Antibody side chains at the surface of a DUF4314 protein

The surface covered by this antibody Fv lay mainly across the strands and loops of a DUF4314 domain-containing protein from Bacillaceae. It combined a hydrophobic patch, a border of acidic and basic side chains, and part of the N-terminal segment. All structures and binding outcomes here were computed, not measured.

Target sequence: MTLTEAEQPTSHTVVNKKIIENIQRLYKKGLQVELLNINDKSINIPVGTKAEVVGTDDQGRIFVKLPTNRIISLHFGQDQFKLGG

Starting antibody: VH: DVQLQESGPSLVKPSQTLSLTCSVTGDSITSGYLSWIRKFPGNRLEYMGYVLNEEIIFYNPSLKSRISITRDTSKNQYYLDLNSVTTEDTATYYCANNFGAYWGQGTLVTVSA VL: DIVLTQSPATLSVTPGNSVSLSCRASQSVGNFLHWYQQKSHESPRLLIKFNEILSSGIPSRFSGSGSGTDFTLSINSVETEDFGMYFCQQSKSRPYTFGGGTKLEIK

Predicted structure:
């Protein structure tokens, strides 16, 4: 979790350890997702972009690989995406 | 072609603030994580912190609030400020983006009286 | 902090032979283990991300394997341009940490 005042969780991703463990269990490497709405507007990803889960970190971020081979992070509960491709 | 370039002083006196600029060309600094990493004499690398945007910033606890990483999207630059430096802060400082996909050439900063 | 221990510290090899470089983590980092090469007077270059994904432009003679706490960078048929320092780095848990490096040098 965040340990400094300069870092803040989003209002939808203040997650506890149990939720992080569930995200890590559910979002396994190789899972296909379709990106719908990425909350960080500085990341300009077209709606409907298909991505493959690379893994999850200890903060509950879900890392996905785009068709361009670029890797971005998703915040469960903040970003919108769905299973399948 | 994405290029990162560090700039700033090469010599800083103890107790002063070290301020560095990373200038980015070929991509927007809003496209991903922006990091500072330093390499001490003896080849030890330290991850100092990152900024994604003004709401998502991480600083290595080893730097104890001495560190600030900020960005200016209009200039496509991001910055390192490290307060109250000592000779232990002598290192080559690198900016890097997108999980280390691109690195600047590095700038040696010596902290000496 | 997660400590990454790289071994050996120095590895001497004749070009054309294959080598393996080890990185061991003090606790599991899953697949959040990355490999960098740094040649003299150059900045680090990302070779492999997430243990096994080859970075753009990196020759296929480089590969990563392992998981959790034990990771290996393999270089098949070492070429003269491969000599330099190799670092592993984990991004599973903050603060992110680097290993101490392995120097690959000509025998």
């Amino acid at each position: 979790m965040t340990l400094t005042e300069a870092e803040q969780p989003t209002s939808h991703t203040v997650v506890n350890k149990k939720i992080i463990e569930n995200i890590q269990r559910l979002y396994k490497k190789g899972l296909q997702v379709e990106l719908l709405n990425i909350n960080d507007k500085s990341i300009n990803i077209p709606v409907g972009t298909k991505a493959e889960v690379v893994g999850t970190d200890d903060q509950g971020r879900i890392f996905v690989k785009l068709p361009t081979n670029r890797i971005i992070s998703l915040h469960f509960g903040q970003d919108q995406f769905k299973l399948g491709g | 072609d994405v290029q990162l370039q560090e700039s700033g002083p090469s010599l800083v006196k103890p107790s002063q603030t070290l301020s560095l600029t990373c200038s980015v060309t070929g991509d927007s600094i809003t496209s991903g994580y922006l990091s500072w990493i330093r390499k001490f004499p003896g080849n030890r690398l330290e991850y100092m912190g990152y900024v994604l945007n003004e709401e998502i910033i991480f600083y290595n606890p080893s730097l104890k609030s001495r560190i600030s990483i900020t960005r200016d999207t209009s200039k496509n630059q991001y910055y390192l400020d490290l307060n109250s430096v000592t000779t232990e802060d002598t290192a080559t400082y690198y900016c890097a983006n997108n999980f280390g996909a691109y690195w600047g050439q590095g700038t040696l900063v010596t902290v000496s009286a | 902090d997660i400590v990454l221990t790289q071994s050996p510290a120095t590895l001497s090899v004749t070009p054309g032979n294959s080598v393996s470089l080890s990185c061991r983590a003090s606790q599991s980092v899953g697949n959040f283990l990355h490999w960098y090469q740094q040649k003299s007077h150059e900045s680090p270059r990302l070779l492999i991300k997430f243990n096994e994904i080859l970075s753009s432009g990196i020759p296929s003679r480089f590969s990563g394997s392992g998981s959790g706490t034990d990771f290996t960078l393999s270089i098949n048929s070492v070429e003269t341009e491969d000599f330099g320092m190799y670092f592993c780095q984990q991004s599973k848990s903050r603060p992110y940490t680097f290993g101490g490096g392995t120097k690959l040098e000509i025998k």

Numbering runs sequentially along each chain and follows no antibody scheme. Binder residues are marked VH (heavy chain) or VL (light chain), and unmarked residues belong to the target. Each mutant was made from the best design so far, called the reference, and compared with it.

At the start, VL Phe32, VL Lys49, VL Phe50 and VL Ile53 covered the patch formed by Val54, Phe63 and Ile71. CDR-L3 ran along the stretch from Thr56 to Arg61, and VL Glu52 paired with Lys29. VH supplied mostly hydrogen bonds, to Asp40, Ser42, Arg61, Arg70 and Ser73.

Put simply, VH Y59K + VL F32R + VL S91L was predicted to make the binder stick far less tightly. VH Tyr59 had rested on Ala6, VL Phe32 had covered Gly55, Thr56, Asp57 and Phe63, and VL Ser91 had grazed Asp57. The mutant could not be placed reliably on the target. Burying a charge or crowding CDR-L3 may have been costly, but no single replacement could be blamed. The starting design remained the reference.

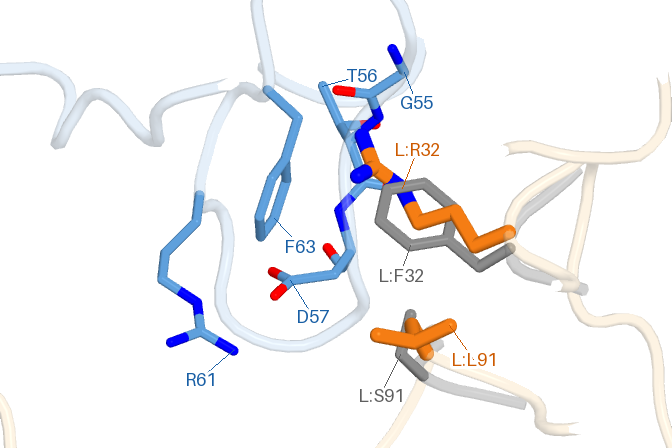
VL F32R + VL S91L overlaid on the reference pose near Gly55, Thr56, Asp57, Arg61 and Phe63, with old side chains gray, new ones orange and target residues blue. Dashes in these pictures mark polar contacts in a single prediction; the text follows the consensus of the predictions, so the two can differ.

With VH I57T + VH F58Y, the complex was expected to form about as readily as before. These CDR-H2 residues had only brushed the N-terminal segment around Ala6 and Glu7, and neither replacement kept a steady contact. The binder shifted and lost VH hydrogen bonds to Ser42, Arg70 and Ser73, which suggested that those bonds contributed little. The mutant was not kept.

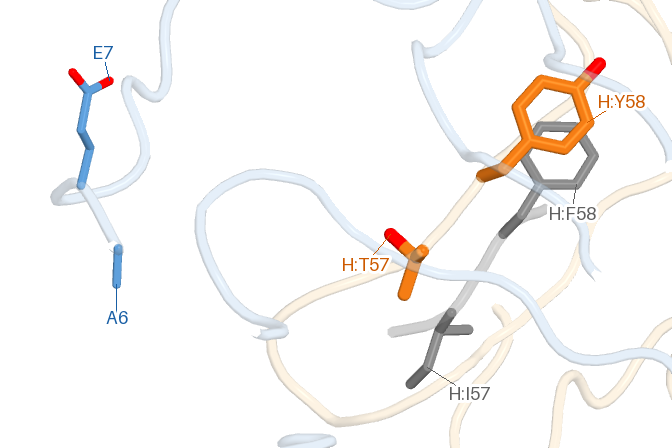
VH I57T + VH F58Y beside Ala6 and Glu7.

According to the structural model, VH E55G + VH F99M increased binding. VH Glu55 had grazed Gln8, and glycine made no lasting contact. In CDR-H3, VH Phe99 had scarcely reached Phe63 and Ile71, whereas methionine packed against both. A flexible hydrophobic chain can settle where a rigid ring cannot, which may have outweighed the hydrogen bonds that VH lost to Arg61, Arg70 and Ser73 as the pose moved. The replacements were not tested apart, and both entered the reference.

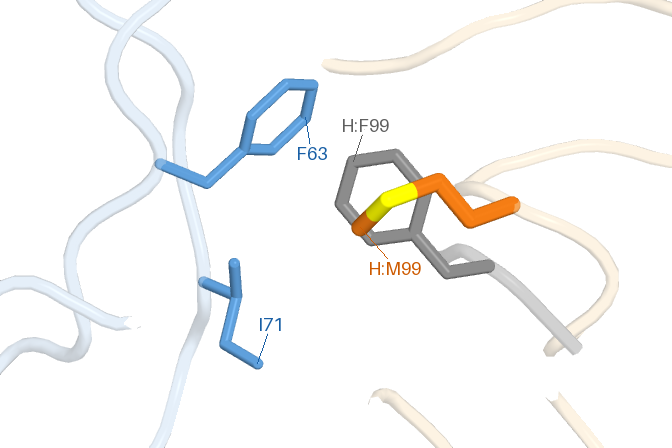
VH F99M beside Phe63 and Ile71.

In this binder, VH I29V + VL E52D boosted predicted binding, and both were carried forward. VH position 29 had no steady contact with either side chain. VL Asp52 retained the salt bridge that glutamate had made with Lys29. Aspartate is shorter and has less freedom to lose on pairing, but the unchanged contacts did not themselves explain the gain.

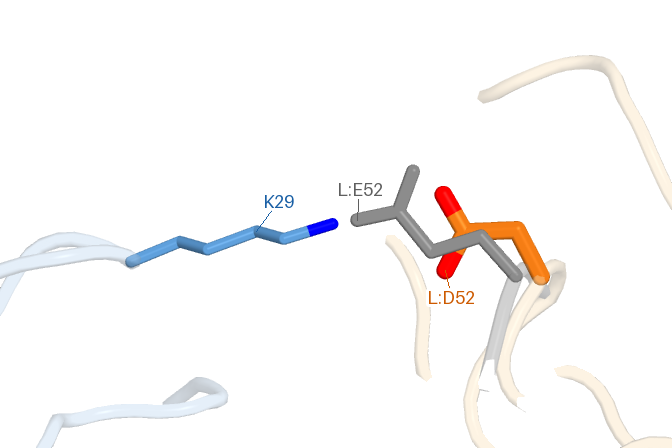
VL E52D beside Lys29.

VH G100L + VL N31S + VL F32V probably improved binding, as modelled, and became the reference. VH position 100 stayed out of steady contact, and VL Ser31 preserved the hydrogen bond to the Val54 backbone. VL Val32 gave up the broad packing of phenylalanine and only skimmed Gly55 and Thr56. Meanwhile, VL Ile53 regained its original packing on Val54, as did VL Lys92 on Asp57. The smaller side chain may have let neighboring loops sit closer.

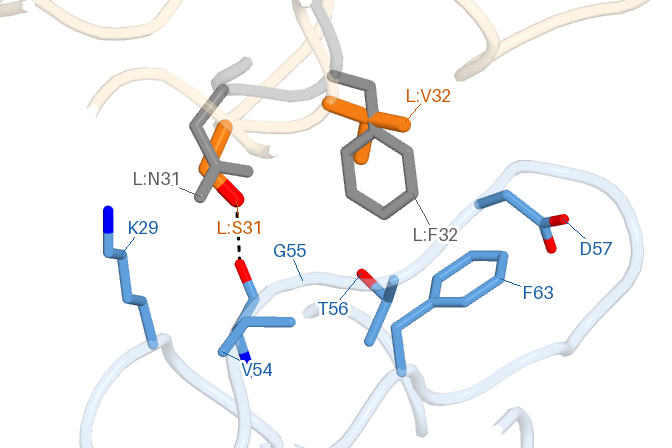
VL N31S + VL F32V near Val54, Gly55, Thr56, Asp57 and Phe63.

VH G55I + VL D52V was predicted to make the binder hold far less tightly, and was discarded. No dependable pose emerged. Valine could not preserve the salt bridge from VL Asp52 to Lys29. VH Gly55 had made no steady contact, but a branched side chain there could have strained CDR-H2. Either effect might have contributed.

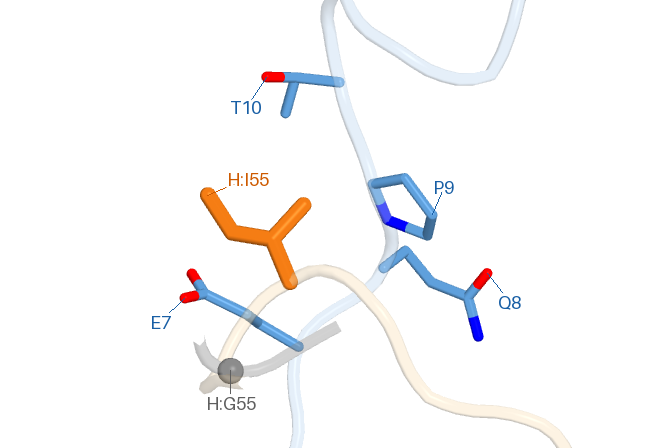
VH G55I overlaid on the reference pose near Glu7, Gln8, Pro9 and Thr10.

After VL K49S + VL I53E, the complex was expected to form more readily. The framework residue VL Lys49 had lain against Ile71, which serine hardly reached. VL Ile53 had packed on Val54 alone, but in the shifted pose glutamate lay along Val54, Lys65 and Ile71 and formed a salt bridge with Lys65. Glutamate seemed suited to the edge of the patch, with methylenes for the hydrophobic surface and a carboxylate for the adjoining lysine. This mutant became the reference.

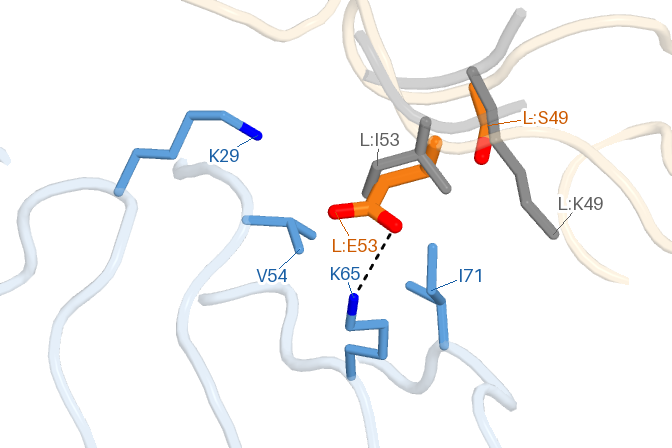
VL K49S + VL I53E among Lys29, Val54, Lys65 and Ile71.

In the structural model, VH S31N + VL S49K decreased binding, so the reference stood. VH Ser31 had by now recovered a hydrogen bond to Arg70, and asparagine exchanged it for packing on Ser42 as the binder moved. VL Lys49 again lay against Ile71. Restoring that contact did not guarantee a benefit, perhaps because it brought a positive charge back toward a basic part of the target.

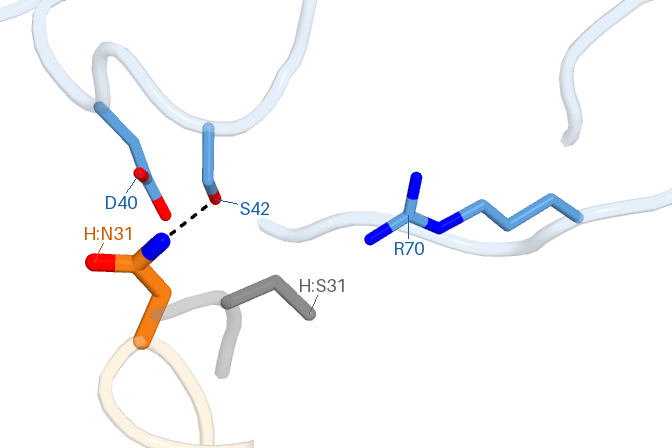
VH S31N near Asp40, Ser42 and Arg70.

VH Y50D + VL E53D reduced computed binding and was not kept. VH Tyr50 had lightly touched Arg61, and aspartate made no steady contact despite its complementary charge. VL Asp53 still paired with Lys65 but no longer covered Val54 or Ile71, suggesting that glutamate's length mattered along with its charge. The altered pose also brought VL Arg94 near the like-charged Arg61 and broke the bond between VH Ser31 and Arg70.

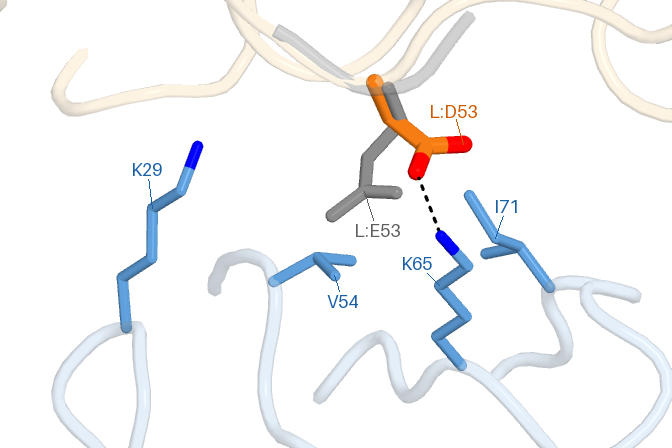
VL E53D among Lys29, Val54, Lys65 and Ile71.

VH S31N + VH F58Y + VL S49K probably impaired binding, judging by the model. VH Asn31 lost serine's bond to Arg70 and merely brushed that residue, Asp40, Ser42 and Ile43. VH position 58 had no steady contact before or after, while VL Lys49 returned to Ile71. The pose shifted and VH Tyr33 gained packing and a hydrogen bond with Arg61, yet adding VH F58Y had not rescued the other replacements. The reference was retained.

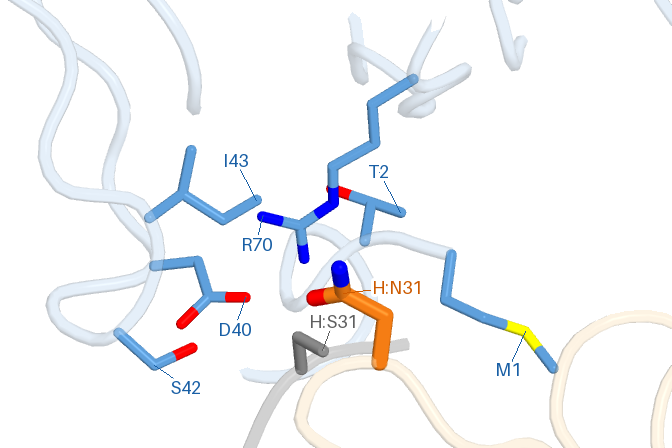
VH S31N near Asp40, Ser42, Ile43 and Arg70.

VH G32D + VH Y33D was predicted to leave the binder sticking about as before, and was not adopted. VH Gly32 had lacked a steady contact, and VH Tyr33 had only grazed Arg61. Neither aspartate engaged the target. Apparently little was lost with the ring, and little was gained from charges that found no partner.

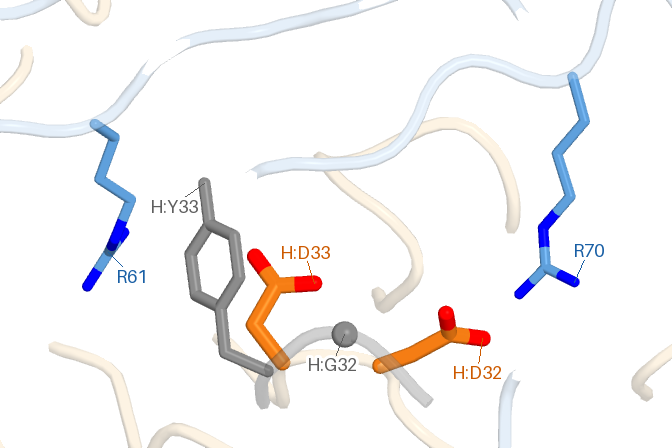
VH G32D + VH Y33D near Arg61 and Arg70.

With VL D52E + VL E53R, the complex was expected to form far less readily, and the reference stayed. The mutant had no reliable pose. Previously, VL Asp52 had paired with Lys29 and VL Glu53 with Lys65. Arginine would have put a positive charge opposite Lys65, making repulsion plausible, although lengthening VL residue 52 could also have mattered.

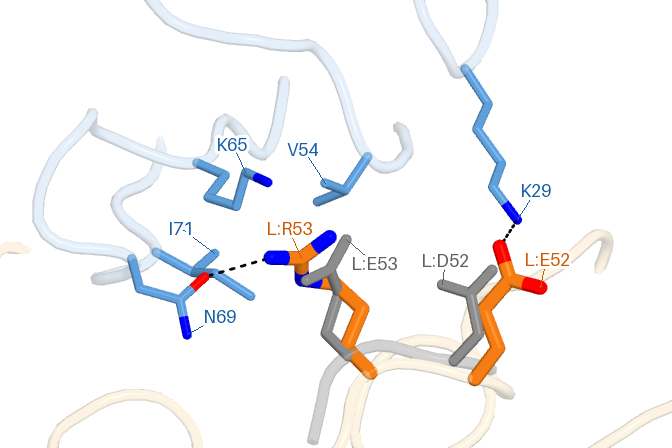
VL D52E + VL E53R overlaid on the reference pose near Lys29, Val54, Lys65 and Ile71.

According to the model, VH N53F + VL S49D + VL F50W greatly decreased binding, and it too was set aside without a trustworthy pose. Phenylalanine could not reproduce the side-chain hydrogen bonding of VH Asn53, whose partner had been Asp40. VL Asp49 would have put a charge where serine had skimmed Ile71. Tryptophan may have been too large for the seat of VL Phe50 on Val54, Phe63 and Ile71. These possibilities could not be separated.

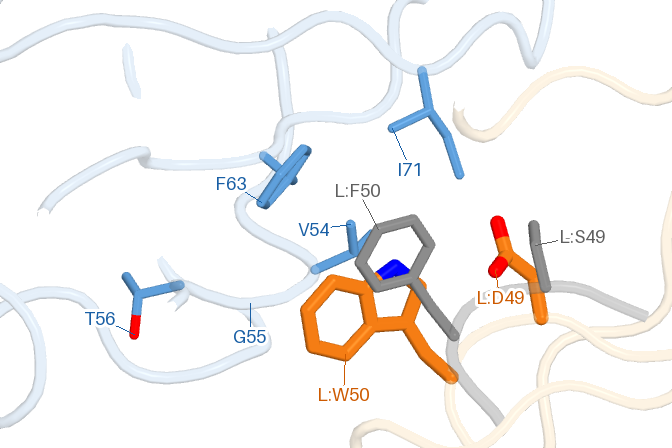
VL S49D + VL F50W overlaid on the reference pose near Val54, Phe63 and Ile71.

In this binder, VH Y50E + VL F50Y reduced predicted binding and was dropped. VH Glu50, like the tyrosine before it, barely reached Arg61. VL Tyr50 kept the packing on Val54, Phe63 and Ile71 and added a backbone hydrogen bond to Lys29. As the pose moved, VH Tyr33 packed on Arg61 and hydrogen-bonded to it and Ser73. The contacts did not explain the loss, though stripping water from the new polar groups may have carried a cost.

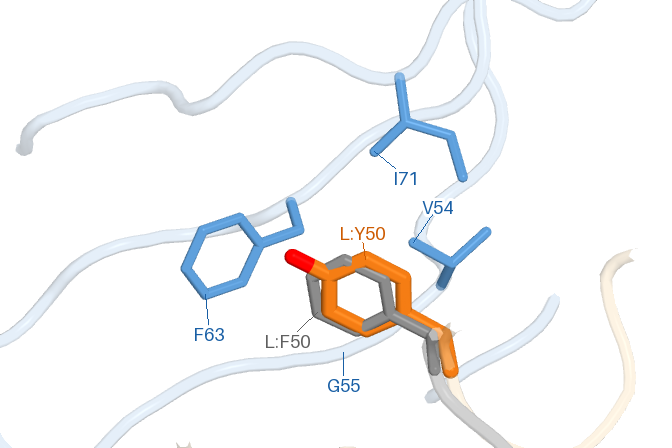
VL F50Y beside Val54, Gly55, Phe63 and Ile71.

VH Y50F + VH I57V probably impaired binding, and by a large computed margin, so neither replacement was kept. Only a hydroxyl and a methyl group were removed. Yet VH Phe50 lost the light touch on Arg61, and VH Val57 lost the packing on Glu7 and Gln8 that isoleucine had acquired in this reference. The binder shifted, breaking the salt bridge from VL Lys92 to Asp58 and the hydrogen bond from VL Tyr96 to Arg61. Conservative changes in VH thus appeared able to unseat CDR-L3.

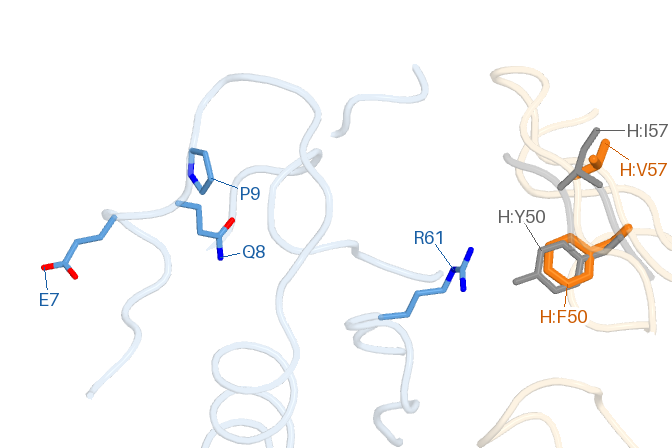
VH Y50F + VH I57V near Glu7, Gln8, Pro9 and Arg61.

VH I57T + VL E53Y was predicted to loosen the binder's hold, leaving the reference in place. VH Thr57 lost the packing on Glu7 and Gln8. Threonine had been tolerated earlier, but isoleucine then had little contact to lose. VL Tyr53 packed on Lys29, Val54, Lys65 and Ile71 and hydrogen-bonded to the target's Glu52, but could not supply the salt bridge to Lys65. VH Ser31 also lost its bond to Arg70 in the shifted pose.

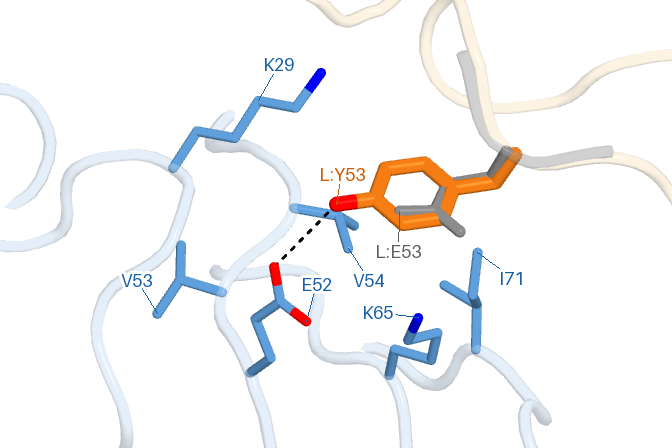
VL E53Y near the target's Lys29, Glu52, Val54, Lys65 and Ile71.

After VL V32F + VL D52E, the complex was expected to form far less readily, and the mutant was not kept. Both replacements restored starting residues. VL Phe32 again covered Gly55, Thr56, Asp57 and Phe63, where valine had only grazed Thr56, and VL Glu52 still paired with Lys29. However, the binder moved, and VL Glu53 lost its packing on Val54, VL Lys92 its packing on Asp57, and VH Ser31 its bond to Arg70. The larger side chains may have made their own contacts at the expense of the wider fit.

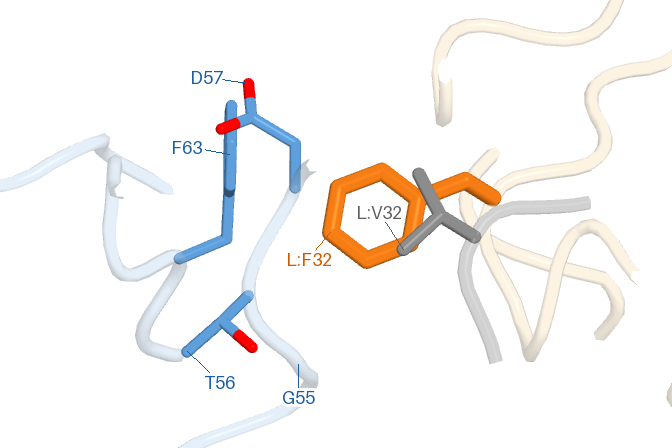
VL V32F beside Gly55, Thr56, Asp57 and Phe63.

The best design was therefore the reference established by VL K49S + VL I53E. In all, it carried I29V + E55G + F99M + G100L in VH and N31S + F32V + K49S + E52D + I53E in VL. Its interface was modelled with confidence, and its predicted binding was far better than at the start.

Final antibody: VH: DVQLQESGPSLVKPSQTLSLTCSVTGDSVTSGYLSWIRKFPGNRLEYMGYVLNEGIIFYNPSLKSRISITRDTSKNQYYLDLNSVTTEDTATYYCANNMLAYWGQGTLVTVSA VL: DIVLTQSPATLSVTPGNSVSLSCRASQSVGSVLHWYQQKSHESPRLLISFNDELSSGIPSRFSGSGSGTDFTLSINSVETEDFGMYFCQQSKSRPYTFGGGTKLEIK

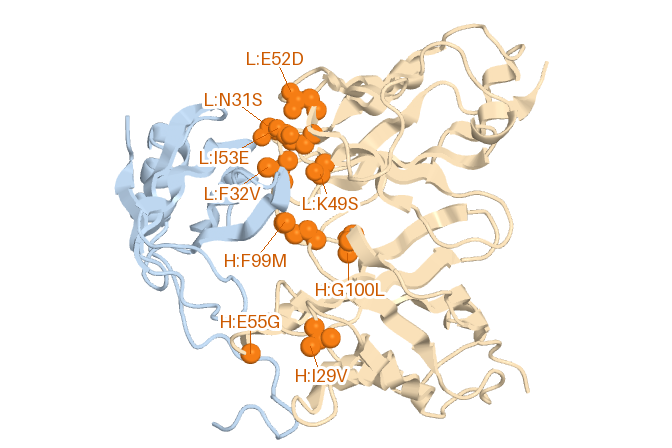
The whole final complex, with the target pale blue, the binder pale orange and side chains that differ from the start as orange spheres.

Because replacements always came in groups, the preferences at single positions remained inferences. The predictions favored covering Val54, Phe63 and Ile71 with a plain aromatic ring at VL Phe50, supported by the flexible VH Met99. At the basic rim they favored acids of particular lengths: the short VL Asp52 for Lys29, and the longer VL Glu53 for Lys65 and the adjacent patch. Small residues were preferred nearby, namely VL Val32, VL Ser49 and VL Ser31, the last bonding to the Val54 backbone.

The favored design also preserved the polar contacts of VL Lys92, VL Ser93, VL Arg94 and VL Tyr96 along Thr56 to Arg61. It kept hydrogen bonds from VH Ser31 to Arg70 and from VH Asn53 to Asp40, with the full length of VH Ile57 against Glu7 and Gln8. The predictions disfavored combinations that removed or reversed the CDR-L2 charges, enlarged VL residues 32, 49, 50 or 52, replaced VH Tyr50, or trimmed VH Ile57 once it was packed. Extra local contacts tended not to pay when they displaced others across the interface.